Q: The target is the ribonuclease VapC: MKFLLDTNAVIAILKGEPVVLARLRQHEPADFGVPAIVAHELYYGAYKSQRMAANVARVEALQFEVVTFDAEDAQHAGAIRAHLTAAGTPIGPYDALIAGQARARRLVLVTHNMREFERVPGLQVEDWLAGVNES

The starting design is a nanobody: EVQLVESGGGLVQPGGSLRLSCAASGFTFSNYWDHWVRQAPGKGLEWIGRIKSDGNTRYAPSLKSLVTISRDNSKNTLYLQMNSLRAEDTATYYCVRVVFLSWAIFEFHWGQGTTVTVSS

This is the structural model for those sequences.
């Protein structure tokens, strides 16, 4: 496993964004993980939607491993949250968990939210959606 | 032409059990996962569960102890076993096949549905 996907990265894959799919083809399914925290966000979106069953089925169709949140991930997440809060630039609580897991496991976090995650010391971050919003 | 046909629906008493079948034909792809969904009268679609190519299953949390999904590859048939049926299980039940064109690209195919009525 080399990459950890955030919620927006997974949504871009589900939408079939050509730039993201082209990057995925350079790698194997086993290279990617979805944090359980992200999976929960995807199921929340599906269960609150007007097309609940279809959207649950879309989440279930993802072939990525769901990565469980463990004690080492929690230790890193707590340290990140404390550090950024002390710096006066707090991170969102779910983003702290995602960043903690990625850093603890030495994974590259794939995200479009560069401003949030670039502030995390020792985190490798990549944006696979740079330039996708062209009309 | 790909086709999914559900069968085994009908009238059943509360507390009873029922096994639904979904016969698949015309599929030439070897990599697919199968789902069951249902729609109660006047309500939206509800996801029941799915079975992967390797036989691994997942279920909606509210239904996990009440349903079992299985597949017989020799008959190309998907099954839904339902137990301890209640009036709220009255619905049209659909099978859905998700065919993987690549590990990141997939298509959904829906059956016509079969109706289950739970009534005393």
């Amino acid at each position: 496993m080399k990459f950890l996907l955030d919620t927006n990265a997974v949504i871009a894959i589900l939408k079939g964004e050509p730039v993201v799919l082209a990057r995925l083809r350079q790698h194997e399914p086993a290279d990617f993980g979805v944090p359980a925290i992200v999976a929960h966000e995807l199921y929340y979106g599906a269960y609150k939607s007007q097309r609940m069953a279809a959207n649950v089925a879309r989440v279930e169709a993802l072939q990525f491993e769901v990565v469980t949140f463990d004690a080492e991930d929690a230790q890193h997440a707590g340290a990140i949250r404390a550090h950024l809060t002390a710096a006066g630039t707090p991170i969102g609580p779910y983003d702290a968990l995602i960043a903690g897991q990625a850093r603890a496991r030495r994974l590259v976090l794939v995200t479009h939210n560069m401003r949030e995650f670039e502030r995390v010391p020792g985190l490798q971050v990549e944006d696979w959606l740079a330039g996708v919003n062209e009309s | 032409e790909v086709q999914l046909v559900e069968s085994g629906g009908g009238l059943v008493q509360p507390g009873g059990s029922l096994r639904l079948s979904c016969a698949a034909s015309g599929f030439t792809f070897s990599n697919y996962w199968d789902h069951w969904v249902r729609q109660a009268p006047g309500k939206g679609l509800e996801w029941i569960g799915r079975i992967k190519s390797d036989g691994n299953t997942r279920y909606a949390p509210s239904l996990k102890s009440l349903v079992t999904i299985s597949r017989d590859n020799s008959k190309n048939t998907l099954y839904l076993q339902m137990n301890s049926l209640r009036a709220e299980d009255t619905a049209t039940y659909y099978c859905v096949r998700v065919v993987f064109l690549s590990w990141a690209i997939f298509e959904f195919h829906w059956g016509q549905g079969t109706t289950v009525t739970v009534s005393s």

How does it sit on the target?

A: Every structure and outcome here is a computational prediction, with no experimental measurement behind it. Numbering runs sequentially along each chain, not by an antibody scheme.

The nanobody lies across a target helix carrying A53, V56, A57, E60 and A61, meeting it with framework residues such as W47 and with W33 and H35 of CDR1. In CDR2, R50 and R58 both form salt bridges with target E60. In CDR3, F100, F106 and F108 rest along the same helix, while W103 reaches target L24, E28, P29, F32 and F64. This design is the running best to begin with.

Q: What does H35→W do in the binder's CDR1?

A: Predicted affinity decreases. The histidine rests against target A57, and with tryptophan there is no reliable pose to examine. The larger ring may not fit so close to the helix.

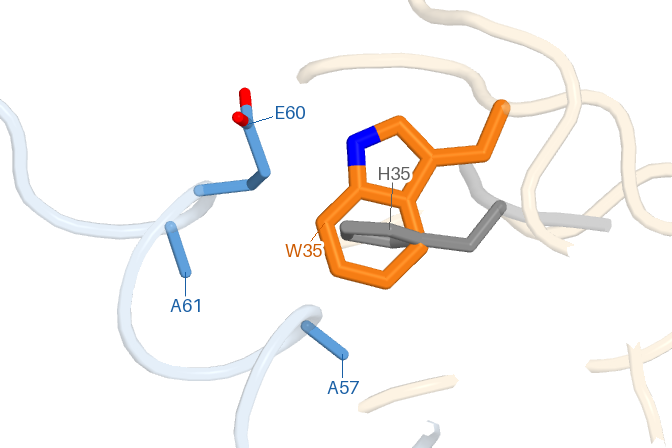
Binder edit H35→W near target A57, E60 and A61, with the old side chain gray, the new one orange and target residues blue. Here and below, any dashes link polar atoms that lie close in one sampled model; the text counts only contacts that most of the models share.

Q: How about A104→L, in CDR3?

A: Predicted affinity is essentially unchanged, so alanine stays. It only grazes target L21 and L24, whereas leucine settles against L24. That added nonpolar contact is apparently too little to matter.

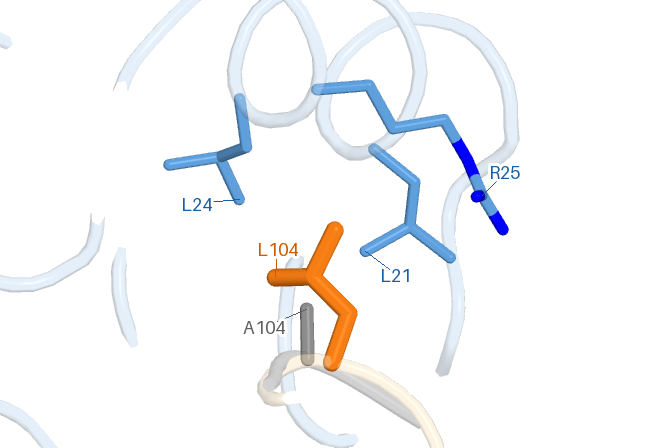
Binder edit A104→L beside target L21, L24 and R25.

Q: And A104→G?

A: This edit decreases predicted affinity. Glycine removes the methyl group that brushes target L21 and L24, and the design cannot be placed with confidence. Losing that small nonpolar surface, loosening the loop, or both could be responsible.

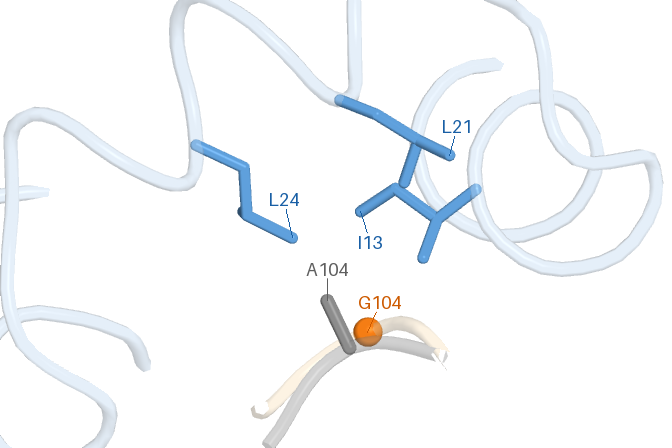
Binder edit A104→G with target I13, L21 and L24.

Q: What comes of F106→L, further along CDR3?

A: Modelled affinity decreases. Phenylalanine lies against target A61, while the leucine design's placement is uncertain. Both side chains are hydrophobic, which suggests that the ring's reach or flat shape counts here.

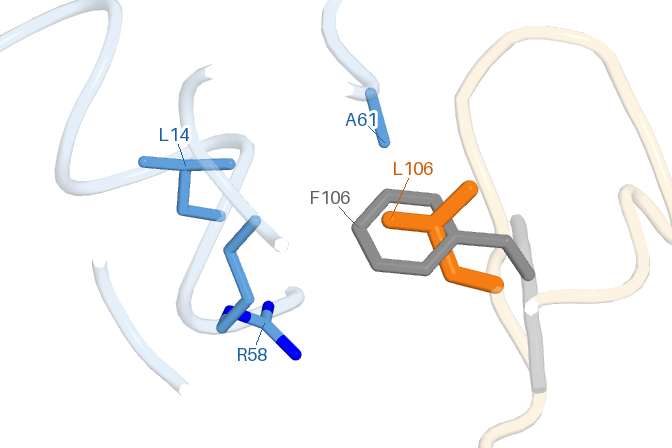
Binder edit F106→L among target L14, R58 and A61.

Q: What happens with R58→Y in the binder's CDR2?

A: The design shows a decrease in predicted affinity. Binder R58 hydrogen-bonds to target Y43 and lies along target E60, pairing with its charge. No dependable pose emerges with tyrosine, which can donate a hydrogen bond but is neutral, so the missing salt bridge is a likely cause.

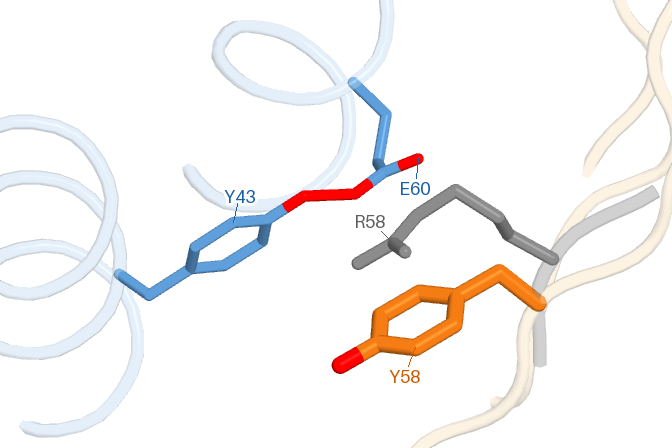
Binder edit R58→Y next to target Y43 and E60.

Q: How does S102→Q, in CDR3, fare?

A: Computed affinity decreases, and the starting design remains the running best. Serine makes only glancing contact with target Q63, and the glutamine design has no settled pose, so the contacts do not explain this result.

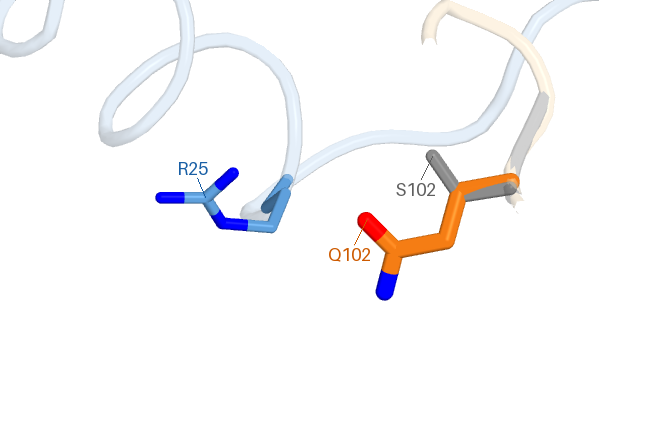
Binder edit S102→Q with target R25.

Q: What about A104→F?

A: Predicted affinity increases, making this design the running best. Where alanine hardly reaches target L21 and L24, phenylalanine presses against both and against target R25. Two leucines and the nonpolar stem of an arginine are good partners for an aromatic ring. Leucine at this position engages only L24, so the broader coverage probably makes the difference.

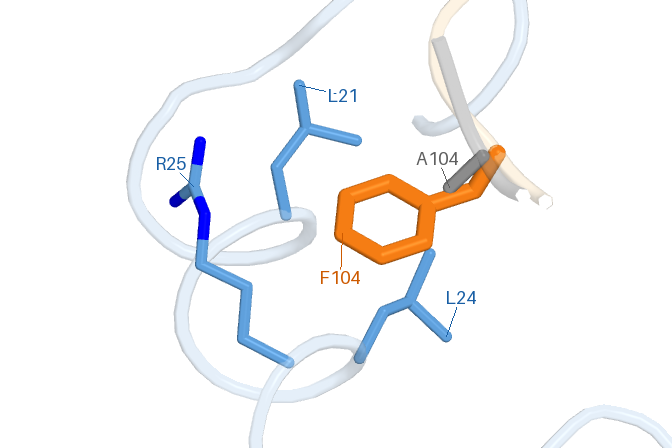
Binder edit A104→F beside target L21, L24 and R25.

Q: From that design, what does F104→K do?

A: It brings a large decrease in predicted affinity. The ring covering target L21, L24 and R25 is gone, and no trustworthy pose remains. Lysine would put a positive charge beside two leucines and an arginine, plausibly a poor match for all of them.

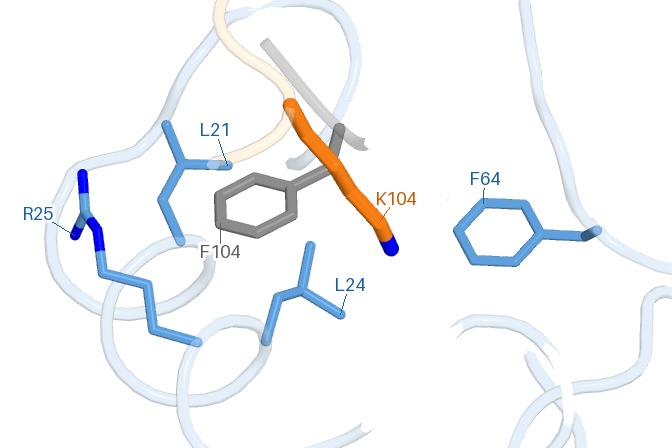
Binder edit F104→K, laid onto the earlier design's pose, with target L21, L24, R25 and F64.

Q: And the neighboring edit, W103→Q?

A: Predicted affinity decreases sharply. Tryptophan spans target L24, E28, P29, F32 and F64, a largely hydrophobic patch. Where the glutamine design sits is unclear, but a smaller, polar side chain is unlikely to replace the broad indole surface.

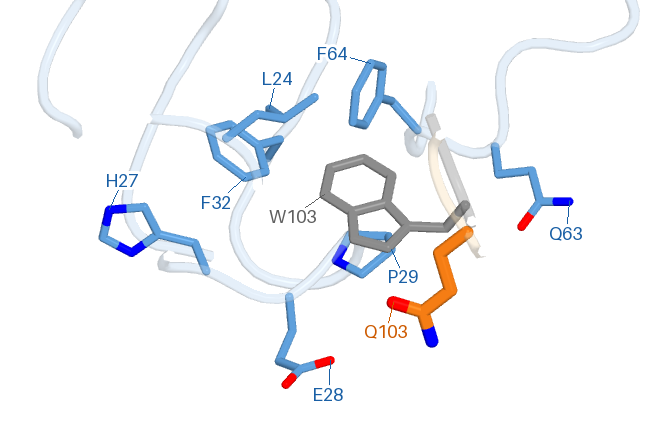
Binder edit W103→Q amid target L24, H27, E28, P29, F32, Q63 and F64.

Q: Back in CDR2, what is the effect of R50→H?

A: There is a decrease in modelled affinity, so arginine is kept. Binder R50 forms a salt bridge with target E60, while the histidine design lacks a convincing pose. Histidine is shorter and mostly uncharged at neutral pH, so it probably cannot maintain that pairing.

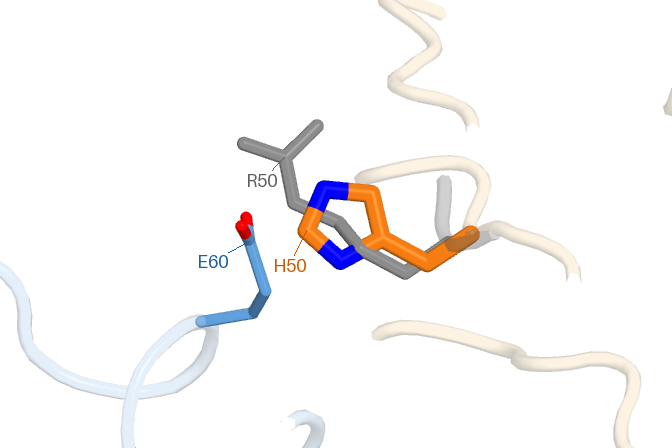
Binder edit R50→H next to target E60.

Q: What does F100→Y do in CDR3?

A: It increases predicted affinity and joins F104 in the running best. Phenylalanine leans on target A61 and Q63. Tyrosine keeps the Q63 contact and hydrogen-bonds to the backbone of A61. Elsewhere, binder H35 gains contact with target E60 as binder W33 loses it, and binder F106 meets target L62. The hydroxyl likely helps by adding a polar anchor without giving up the ring, though those shifts may contribute.

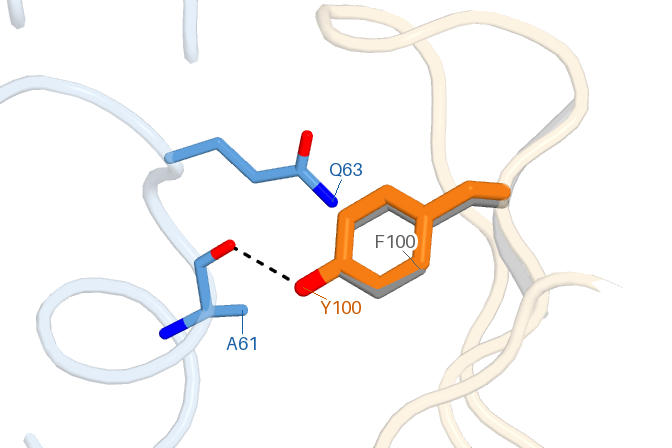
Binder edit F100→Y beside target A61 and Q63.

Q: How does this design respond to F104→G?

A: Predicted affinity decreases greatly, so phenylalanine stays. Glycine has no side chain to cover target L21, L24 and R25, and the pose becomes uncertain. The loss is larger than when glycine replaces alanine, consistent with the ring contributing much more than a methyl group.

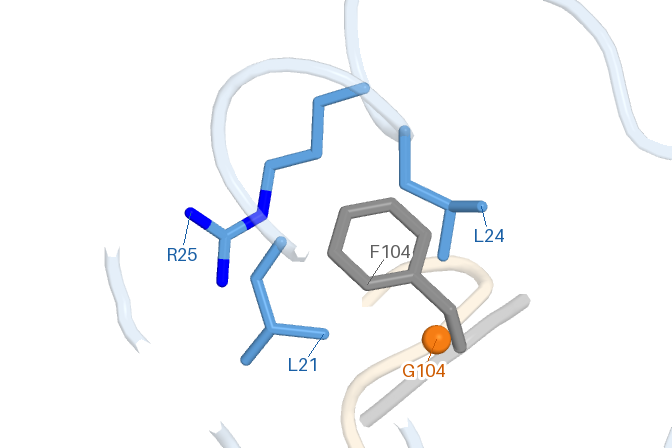
Binder edit F104→G beside target L21, L24 and R25.

Q: What about W33→L, in CDR1?

A: Computed affinity increases, and the edit is carried forward. Before it, tryptophan lies against target A61, L62 and Q63, whereas leucine only skims target E60 and A61. Meanwhile, binder R50 gains packing against target E60, binder Y100 gains it against A61, and binder H35 loses its E60 contact. Since leucine itself touches so little, the benefit may come from giving its neighbors room.

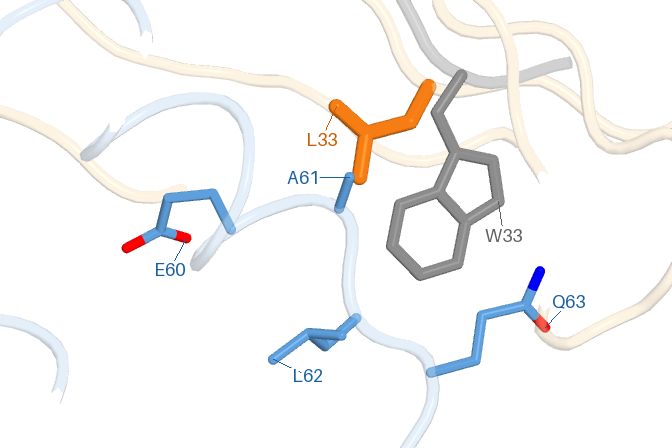
Binder edit W33→L with target E60, A61, L62 and Q63.

Q: And S53→N, in CDR2?

A: Predicted affinity holds about level, and the running best keeps its serine. Neither side chain makes a consistent contact with the target, which fits the lack of effect.

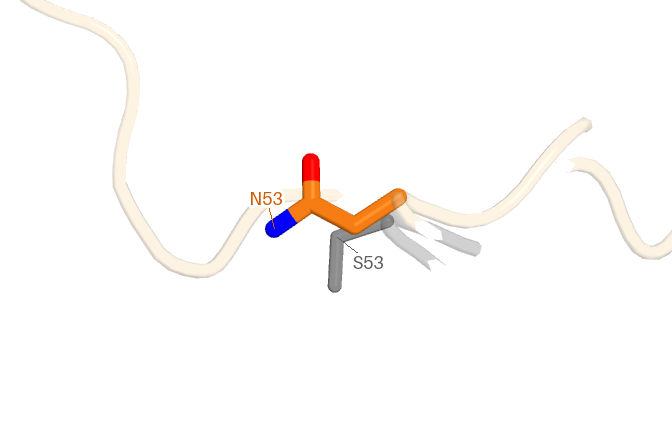
Binder edit S53→N, with no target residue close enough to be drawn.

Q: What happens with V98→T, in CDR3?

A: An increase in predicted affinity makes this design the running best. Valine sits against target A61, while threonine, similar in shape but more polar, scarcely meets it. Binder F106 also trades its contact with target L62 for contacts with target L14 and R58. The gain may therefore be indirect, arising from how the loop settles.

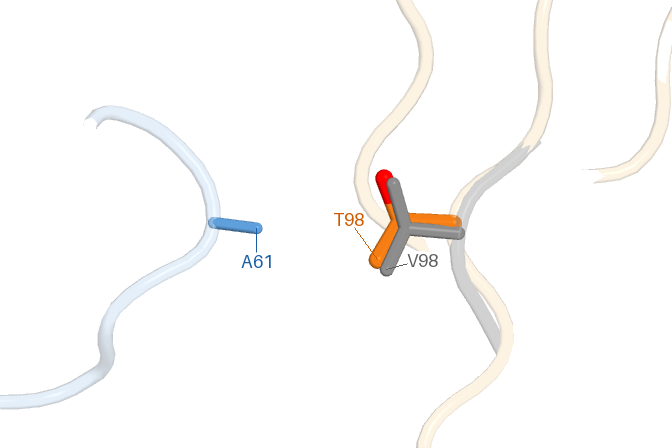
Binder edit V98→T near target A61.

Q: Which design is best overall?

A: The one carrying W33→L + V98→T + F100→Y + A104→F. It shows a large increase in predicted affinity over the start, and its interface is modelled with confidence.

Its sequence is: EVQLVESGGGLVQPGGSLRLSCAASGFTFSNYLDHWVRQAPGKGLEWIGRIKSDGNTRYAPSLKSLVTISRDNSKNTLYLQMNSLRAEDTATYYCVRTVYLSWFIFEFHWGQGTTVTVSS

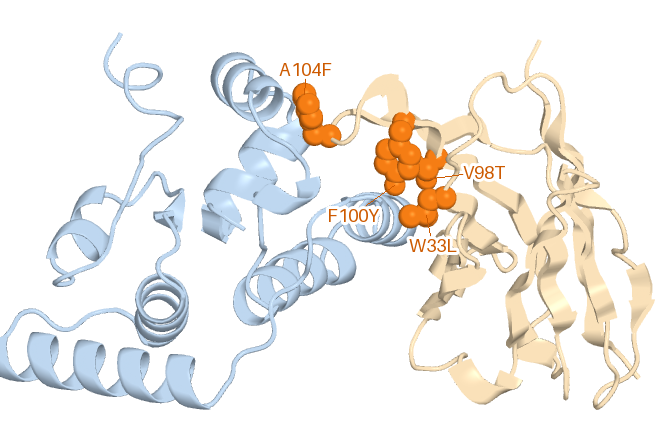
The whole final complex, with the target pale blue, the binder pale orange and the side chains that differ from the start as orange spheres.

Q: So what does this target want from a binder?

A: The predictions favor an aromatic CDR3 spread over the target's nonpolar surface. Binder W103 covers the patch around target L24, F32 and F64, and binder F104 covers target L21, L24 and R25. Phenylalanine is preferred to leucine at binder position 106, and tyrosine at 100 supplies both a ring and a hydrogen bond to the target backbone. Binder W47, I105 and F108 also pack in the interface, though no edit tests them.

The predictions also favor arginines at binder positions 50 and 58, both paired with target E60. Near the target helix, they prefer modest side chains on the binder: leucine at 33, histidine at 35 and threonine at 98. They disfavor tryptophan at 33 or 35, glutamine at 102 and giving up either salt bridge. Above all, they argue against replacing the ring at 103 with glutamine, or the ring at 104 with lysine or glycine.